# A Nanobody on the Helix-and-Strand Face of a Bacterial DUF1413 Protein

Start with a phenylalanine. It sits on a helix, exposed to solvent, with a second phenylalanine close by on a neighboring strand. Greasy rings like these usually prefer to be covered, so they give a binder something to hold. Around them the surface changes character: lysines and glutamates along the helix, a tyrosine, an asparagine and an arginine on the strands, and methionines in the loops.

The target is a DUF1413 domain-containing protein from Bacteria, and the binder is a nanobody, a single antibody domain that reaches out with three loops, the CDRs. Every structure and every outcome here comes from computation, and no experiment has yet checked any of it.

The target sequence: MDKKIESLLNKAIDETKRLPSGTTFRLTRLFEPNYLDQHLNKDERKELEAAYFIAYKNGTIKDIEFKKGYMNNRSEYIKL

The starting nanobody: EVQLVESGGGLVQAGGSLRLSCVASGIIVGDEILAWYRQPPGNERDWVATIFGSLTDAADSVKGRFTVSRDNAKNTLYLQMNSLEPEDTATYYCWDLWHDIWGQGTLVTVSS

Numbering simply runs along each chain, not by an antibody scheme. The two phenylalanines are the target's F53 and F66. In the starting model, the binder's W95 and L97, both in CDR3, cover them. CDR3 also places W98 on K46, E49 and N73, and H99 on M71. CDR2 lies along the helix through T50, F52, L55 and D57, CDR1 adds I33 against A50, and the framework residue W47 touches K57 and N58.

## CDR2 along the K46 helix

The first variant carries F52M, in the middle of CDR2. Predicted affinity decreases sharply, and the working design stays as it is. F52 lies across the target's K46, E47 and A50. With methionine there, the model no longer settles on a way to dock, so there are no new contacts to read. Methionine is greasy but has no aromatic ring, and the loss of that flat surface is a plausible reason.

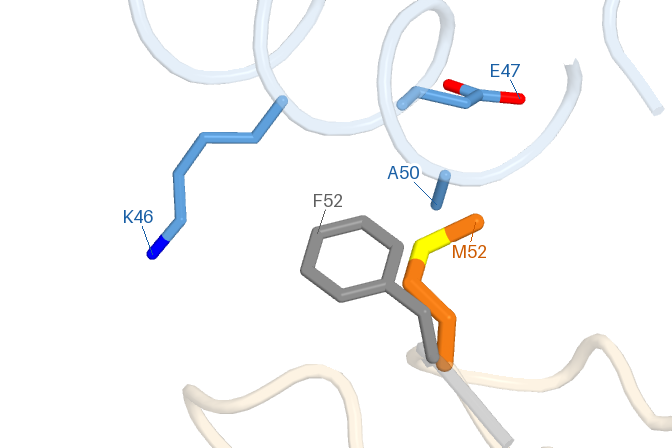
Close-up of F52M, with the old side chain in gray, the new one in orange, and the target's K46, E47 and A50 in blue. Only one of the repeated predictions is pictured each time, with dashes for its possible hydrogen bonds; the discussion ignores those that don't recur across predictions.

Next comes L55K, a little further along CDR2. The calculation strongly disfavors it, and the working design is again unchanged. L55 rests against M1, E47 and A51 of the target. Lysine could in principle attract E47, but it also brings a charge up to M1 and A51, which offer it nothing in return. That mismatch probably matters, though without a dependable pose it remains an inference.

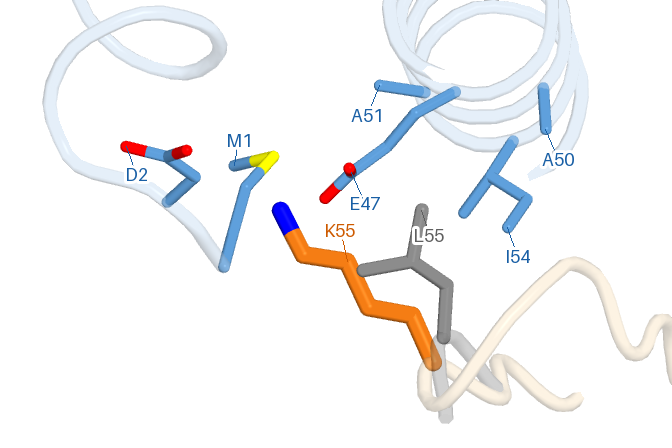
Close-up of L55K, laid onto the earlier design's pose, with target residues including M1, E47, A50 and A51.

The next variant combines two loops: F52K in CDR2 plus W98T in CDR3. It ranks far worse, and the working design is kept. In that design both aromatic residues touch K46, and W98 also covers E49 and N73. The variant gives up both rings and sets a positive charge where F52 met a lysine, so repulsion may contribute. The two substitutions arrive together, and the model finds no reliable docking, so the blame can't be divided.

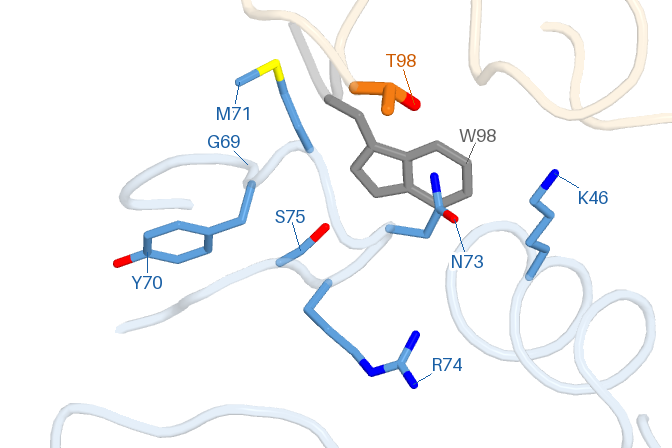
Close-up of W98T, laid onto the earlier design's pose, with target residues including K46, Y70, N73 and R74.

## The loops around F53, K46 and M71

Now D57T + L97P, one substitution in CDR2 and one in CDR3. Computed binding goes down by a large margin, and this variant is not carried forward. D57 touches I54 and hydrogen-bonds to N58, while L97 covers the F53 and F66 pair. Proline stiffens a backbone, which may not suit CDR3 here. That is only a suspicion, because the partner substitution changes too and the predicted complex loses its definition.

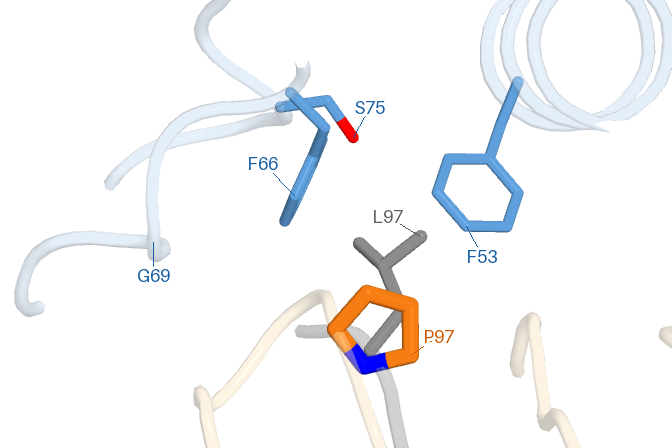
Close-up of L97P, with the target's F53, F66, G69 and S75.

D31Y moves us to CDR1. It is predicted to diminish binding severely, and the working design stands. What makes this interesting is how little D31 seems to do: it only grazes K46. Still, it is a negative charge near a lysine, and tyrosine removes that charge while adding bulk. Either change could disturb the fit, and the uncertain pose doesn't tell us which.

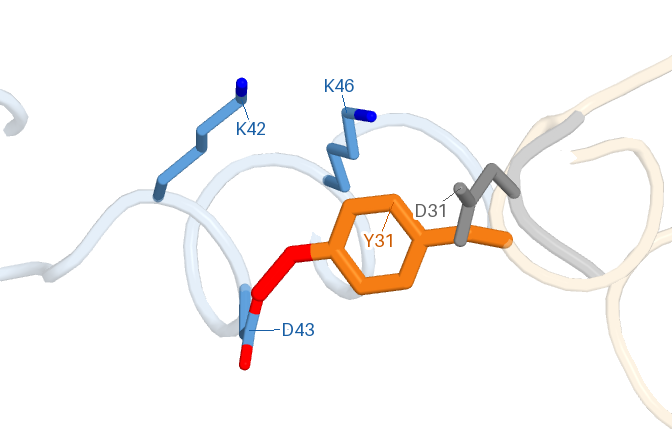
Close-up of D31Y, with the target's K42, D43 and K46.

Back in CDR3, the next variant pairs L97F + H99F. It ranks worse, though not among the steepest falls, and the working design does not change. L97 begins on F53 and F66, and H99 on M71. Both positions now hold a large aromatic ring, but the model can't place the variant with confidence. The contacts therefore don't explain the drop, and neither substitution can be singled out.

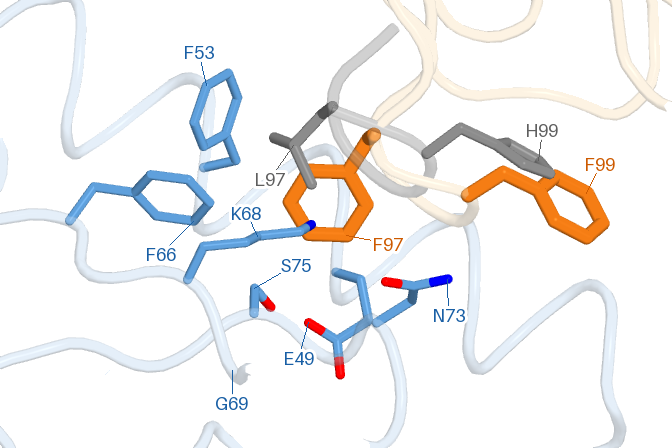
Close-up of L97F and H99F, with target residues including E49, F53, F66 and S75.

## A50 and M71

I33T is a single substitution in CDR1. The calculation disfavors it, and the working design is retained. This time there is a pose to examine. Isoleucine sits firmly against the target's A50, whereas threonine makes only a faint contact there. In CDR3, H99 also lets go of M71. Threonine is smaller and more polar, so a weaker greasy contact with A50 is a reasonable explanation.

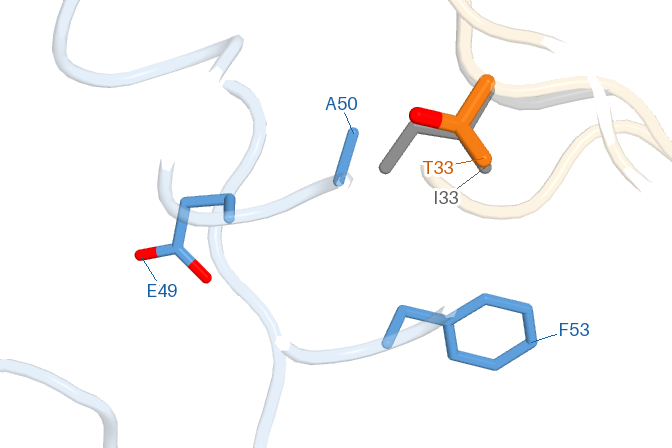
Close-up of I33T, with the target's E49, A50 and F53.

H99W tests the M71 contact directly. Predicted affinity decreases by a wide margin, and the working design remains in place. Histidine rests on M71 in the starting model. Tryptophan might look like a better partner for a greasy methionine, but it is much larger, and the model loses its grip on the binding mode. Crowding is the likeliest simple reason.

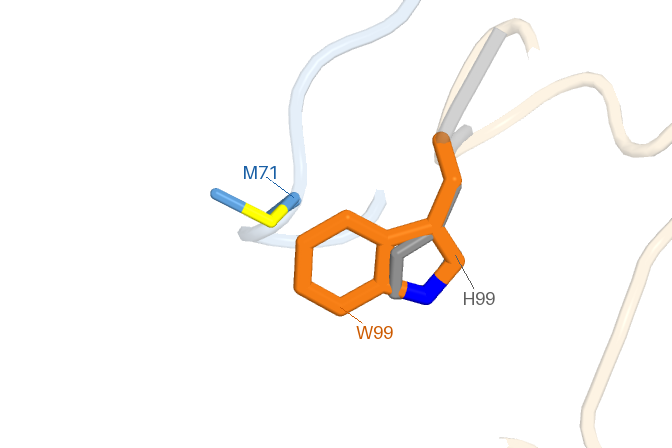
Close-up of H99W, laid onto the earlier design's pose, with the target's M71.

## K46 and the strand beside it

The next variant is F52Y + W98Q. It is predicted to boost binding, and it becomes the new working design. Y52 keeps all of F52's contacts, with K46, E47 and A50. Q98 keeps only K46 and gives up E49 and N73. Elsewhere, the backbone of D31 now hydrogen-bonds to K46, I33 reaches E49, and L55 touches A50, while L97 leaves F66 and H99 leaves M71. Tyrosine preserves the ring and adds a polar group, which may suit this mixed surface, but the pair doesn't tell us which substitution helps.

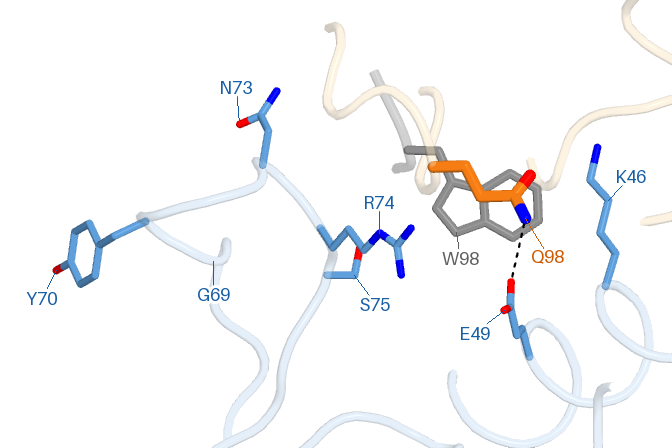
Close-up of W98Q, with target residues including K46, E49, Y70, N73 and R74.

From there, I28K + L97F + Q98F changes one residue in CDR1 and two neighbors in CDR3. The variant ranks better, and all three substitutions are carried forward. K28 touches nothing steadily on the target, and neither did I28. F97 holds F53 and adds F66 and S75. F98 stays on K46 and spreads to E49, Y70, N73 and R74. Two large rings covering more of the target is a sensible explanation, though the variant doesn't separate the three contributions.

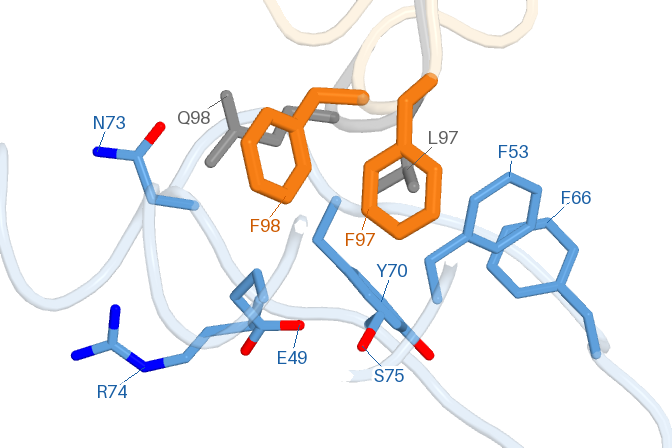
Close-up of L97F and Q98F, with the target's E49, F53, F66, Y70, N73, R74 and S75.

F98L then isolates one of those positions. Computed binding goes down steeply, so F98 stays in the working design. The ring's broad contact with K46, E49, Y70, N73 and R74 shrinks to a light brush against K46 and N73. Leucine is still greasy, so greasiness alone does not seem to be enough here. The size and flatness of the aromatic ring probably matter.

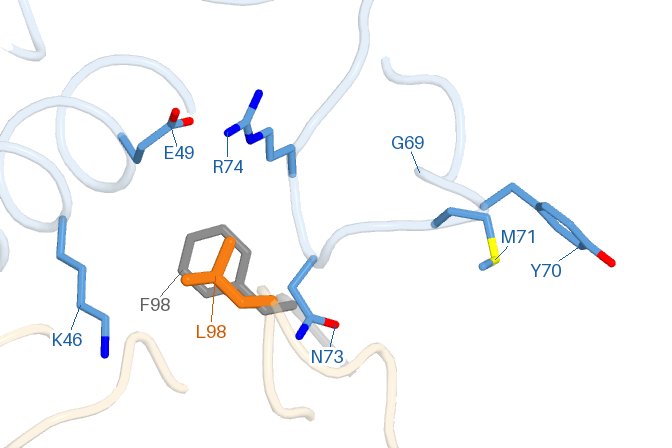
Close-up of F98L, with target residues including K46, E49, Y70, N73 and R74.

## I54, N58 and the far end of CDR2

D57G removes a whole side chain from CDR2. It is favored by the calculation, and glycine enters the working design. The local contacts would not have suggested this: D57 touches I54 and hydrogen-bonds to N58, and glycine leaves only a trace of contact with I54. Meanwhile Y52 gains a hydrogen bond to the target's D43. That new bond may help offset the loss, but the contacts don't fully account for the gain.

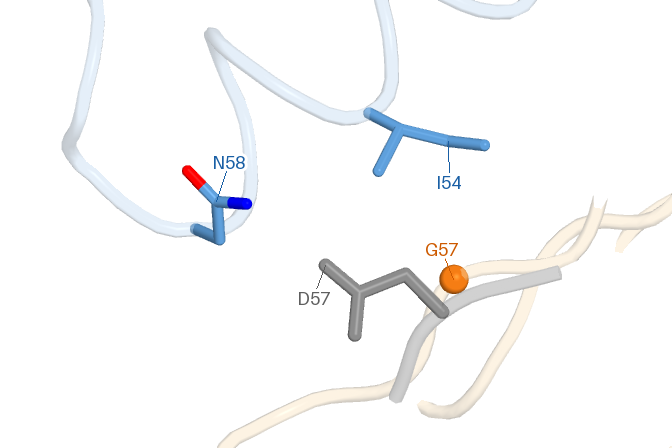
Close-up of D57G, with the target's I54 and N58.

I33L + G57A + F98T touches all three loops at once. The result ranks far worse, and the working design is kept. The nanobody shifts on the target. T98 holds only N73, where F98 had covered E49, Y70, N73 and R74. T50 loses I54, and Y52 loses both its hydrogen bond to D43 and its contact with K46. There are gains as well: L33 reaches F53 and I54, E32 forms a salt bridge with K46, and F97 touches E49. Threonine's small side chain cannot cover what the ring covered, which probably contributes, but three substitutions share this result.

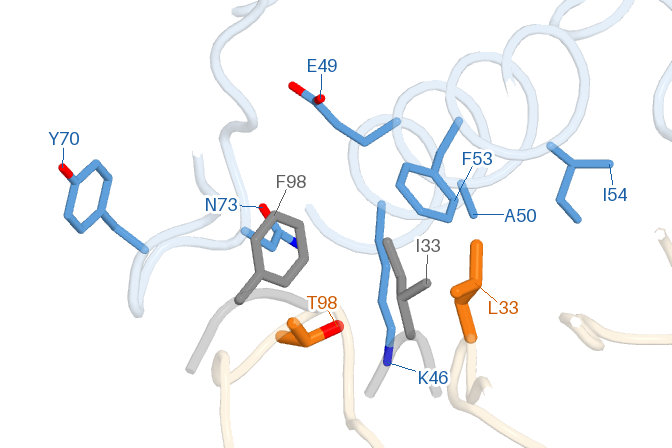
Close-up of I33L and F98T, with target residues including K46, E49, A50, F53, I54, Y70 and N73.

## CDR1 and the charges near K46

G30E adds a negative charge to CDR1. The calculation places it about level with the working design, which therefore stays. Neither glycine nor glutamate has a steady contact with the target at this position. With no partner in reach, a new charge has little to act on, which fits the flat result.

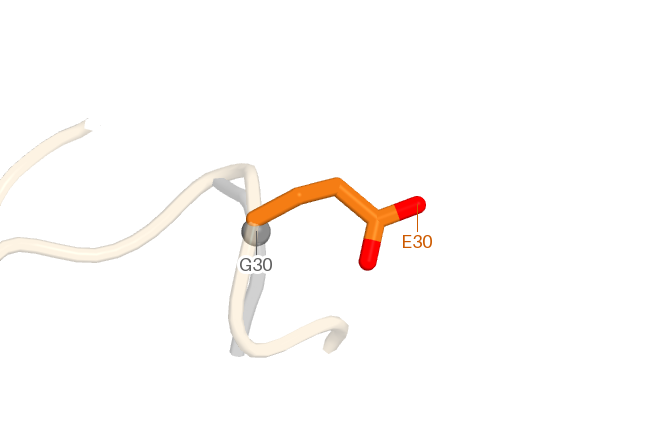
Close-up of G30E, where no target residue is close enough to be drawn.

D31E + T56R + F98D is another mixed variant. Predicted affinity barely moves, and the working design is not replaced. E31 keeps the backbone hydrogen bond to K46, and R56 grazes I54 much as T56 did. The striking change is at 98, where the ring and its broad contacts disappear and D98 forms a salt bridge with K46. E32 makes one too, and F97 reaches E49, while H99 loses M71. Opposite charges around K46 may compensate for the missing ring, although the other substitutions could also play a part.

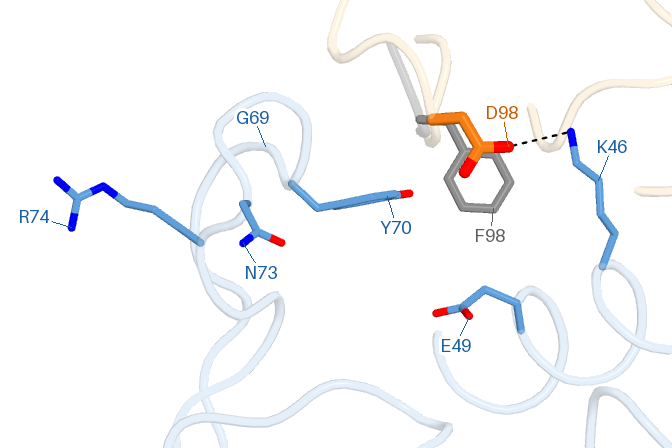
Close-up of F98D, with target residues including K46, E49, Y70, N73 and R74.

## I54 again, then the F53 and F66 pair

T50N + G57E returns to CDR2. It is predicted to diminish binding heavily, and the working design holds. T50 rests on I54, and G57 only just meets the same residue. Both new side chains are larger and more polar, a doubtful match for a greasy isoleucine. The model gives no trustworthy arrangement, however, and the two effects can't be told apart.

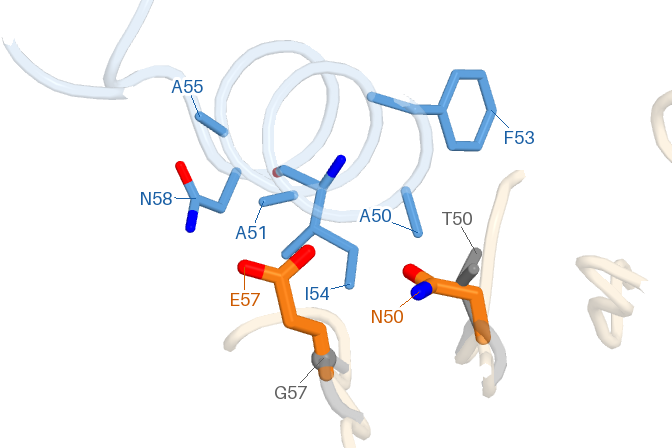
Close-up of T50N and G57E, laid onto the earlier design's pose, with target residues including A50, A51, F53, I54 and N58.

I33T + T56I + F97M follows. Computed binding is essentially unchanged, and the working design stays put. M97 keeps F53 and F66 but drops S75. T33 only skims K46 and A50, and I56 stays at the edge of I54. Methionine is long and greasy enough to cover the two phenylalanines, which may explain why so little changes. I33T on its own was unfavorable in the starting design, so here its cost is either smaller or balanced by the others.

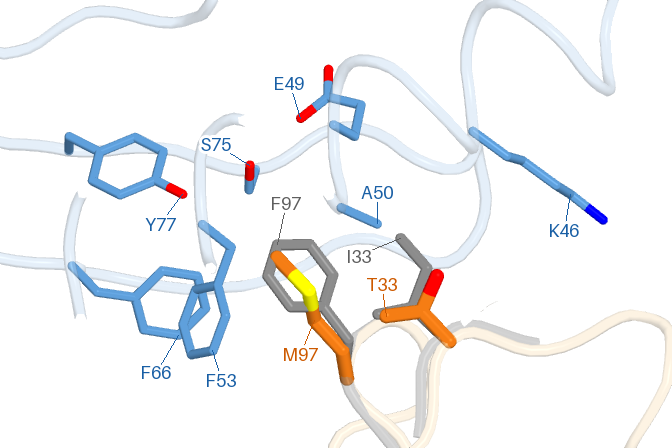
Close-up of I33T and F97M, with target residues including K46, E49, A50, F53, F66 and S75.

I33V + Y52L + F97L trims three greasy or aromatic side chains. The variant ranks worse, and the working design is left as it was. V33 keeps A50 but loses E49. L52 still covers K46, E47 and A50, yet has no hydroxyl and loses the hydrogen bond to D43. L97 keeps F53 and F66 without S75. Several small losses probably add up, and no single one can be held responsible.

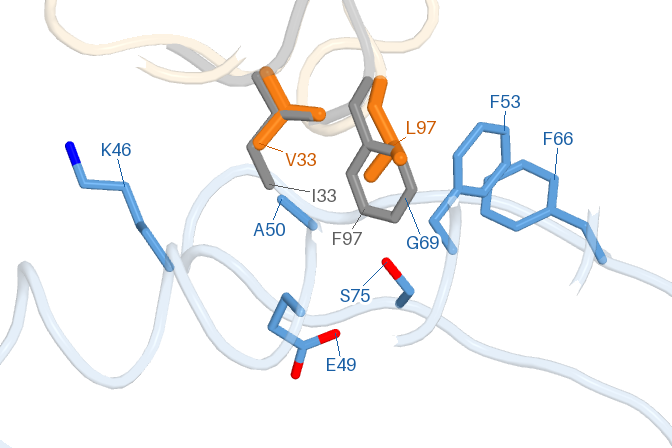
Close-up of I33V and F97L, with target residues including E49, A50, F53, F66 and S75.

## The whole interface

The best design overall is the one that took on D57G. Relative to the start it carries I28K + F52Y + D57G + L97F + W98F, and it is predicted to bind far better, with a confidently modelled interface.

The final nanobody: EVQLVESGGGLVQAGGSLRLSCVASGIKVGDEILAWYRQPPGNERDWVATIYGSLTGAADSVKGRFTVSRDNAKNTLYLQMNSLEPEDTATYYCWDFFHDIWGQGTLVTVSS

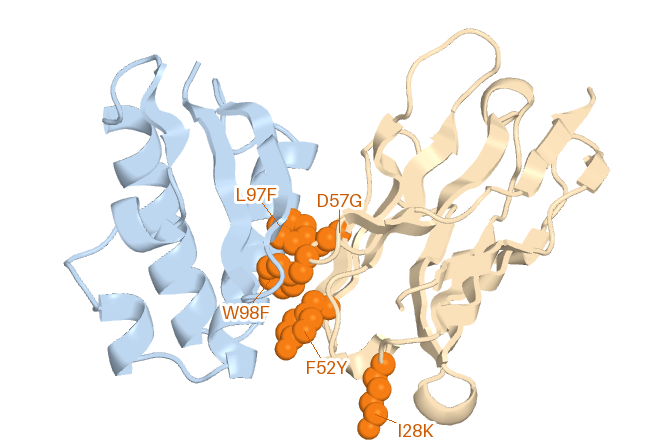
The whole final complex, with the target in pale blue, the nanobody in pale orange, and the side chains that differ from the start as orange spheres.

So what does this target want from a binder? The predictions favor broad aromatic cover in CDR3. At 98, phenylalanine spans E49, Y70, N73 and R74. Leucine alone is far worse, threonine appears only in variants that fall sharply, and aspartate is tolerated in a mixture where it pairs with K46. At 97, phenylalanine suits F53, F66 and S75. Methionine may serve, but proline appears only in a variant that does badly. W95 covers the same two phenylalanines and is never varied, so its importance is untested.

In CDR2, position 52 favors an aromatic ring over K46, E47 and A50, and tyrosine can add a bond to D43. Position 55 wants a greasy side chain, not lysine. Position 57 does well with glycine, while alanine and glutamate there are seen only in unfavorable mixtures. T50 is best left alone against I54 until asparagine is tried by itself.

In CDR1, isoleucine at 33 suits A50 and E49, though threonine's cost depends on its surroundings. Position 31 favors a negative charge near K46: tyrosine does badly, and glutamate is tolerated in company. Histidine at 99 is the safe choice beside M71, since tryptophan is strongly disfavored.

The broad advice is to cover the phenylalanines and the neighboring strand with rings, keep negative charge near K46, and avoid placing lysine against the helix or extra bulk beside M71. These are the preferences of a model, and the next step is to test them at the bench.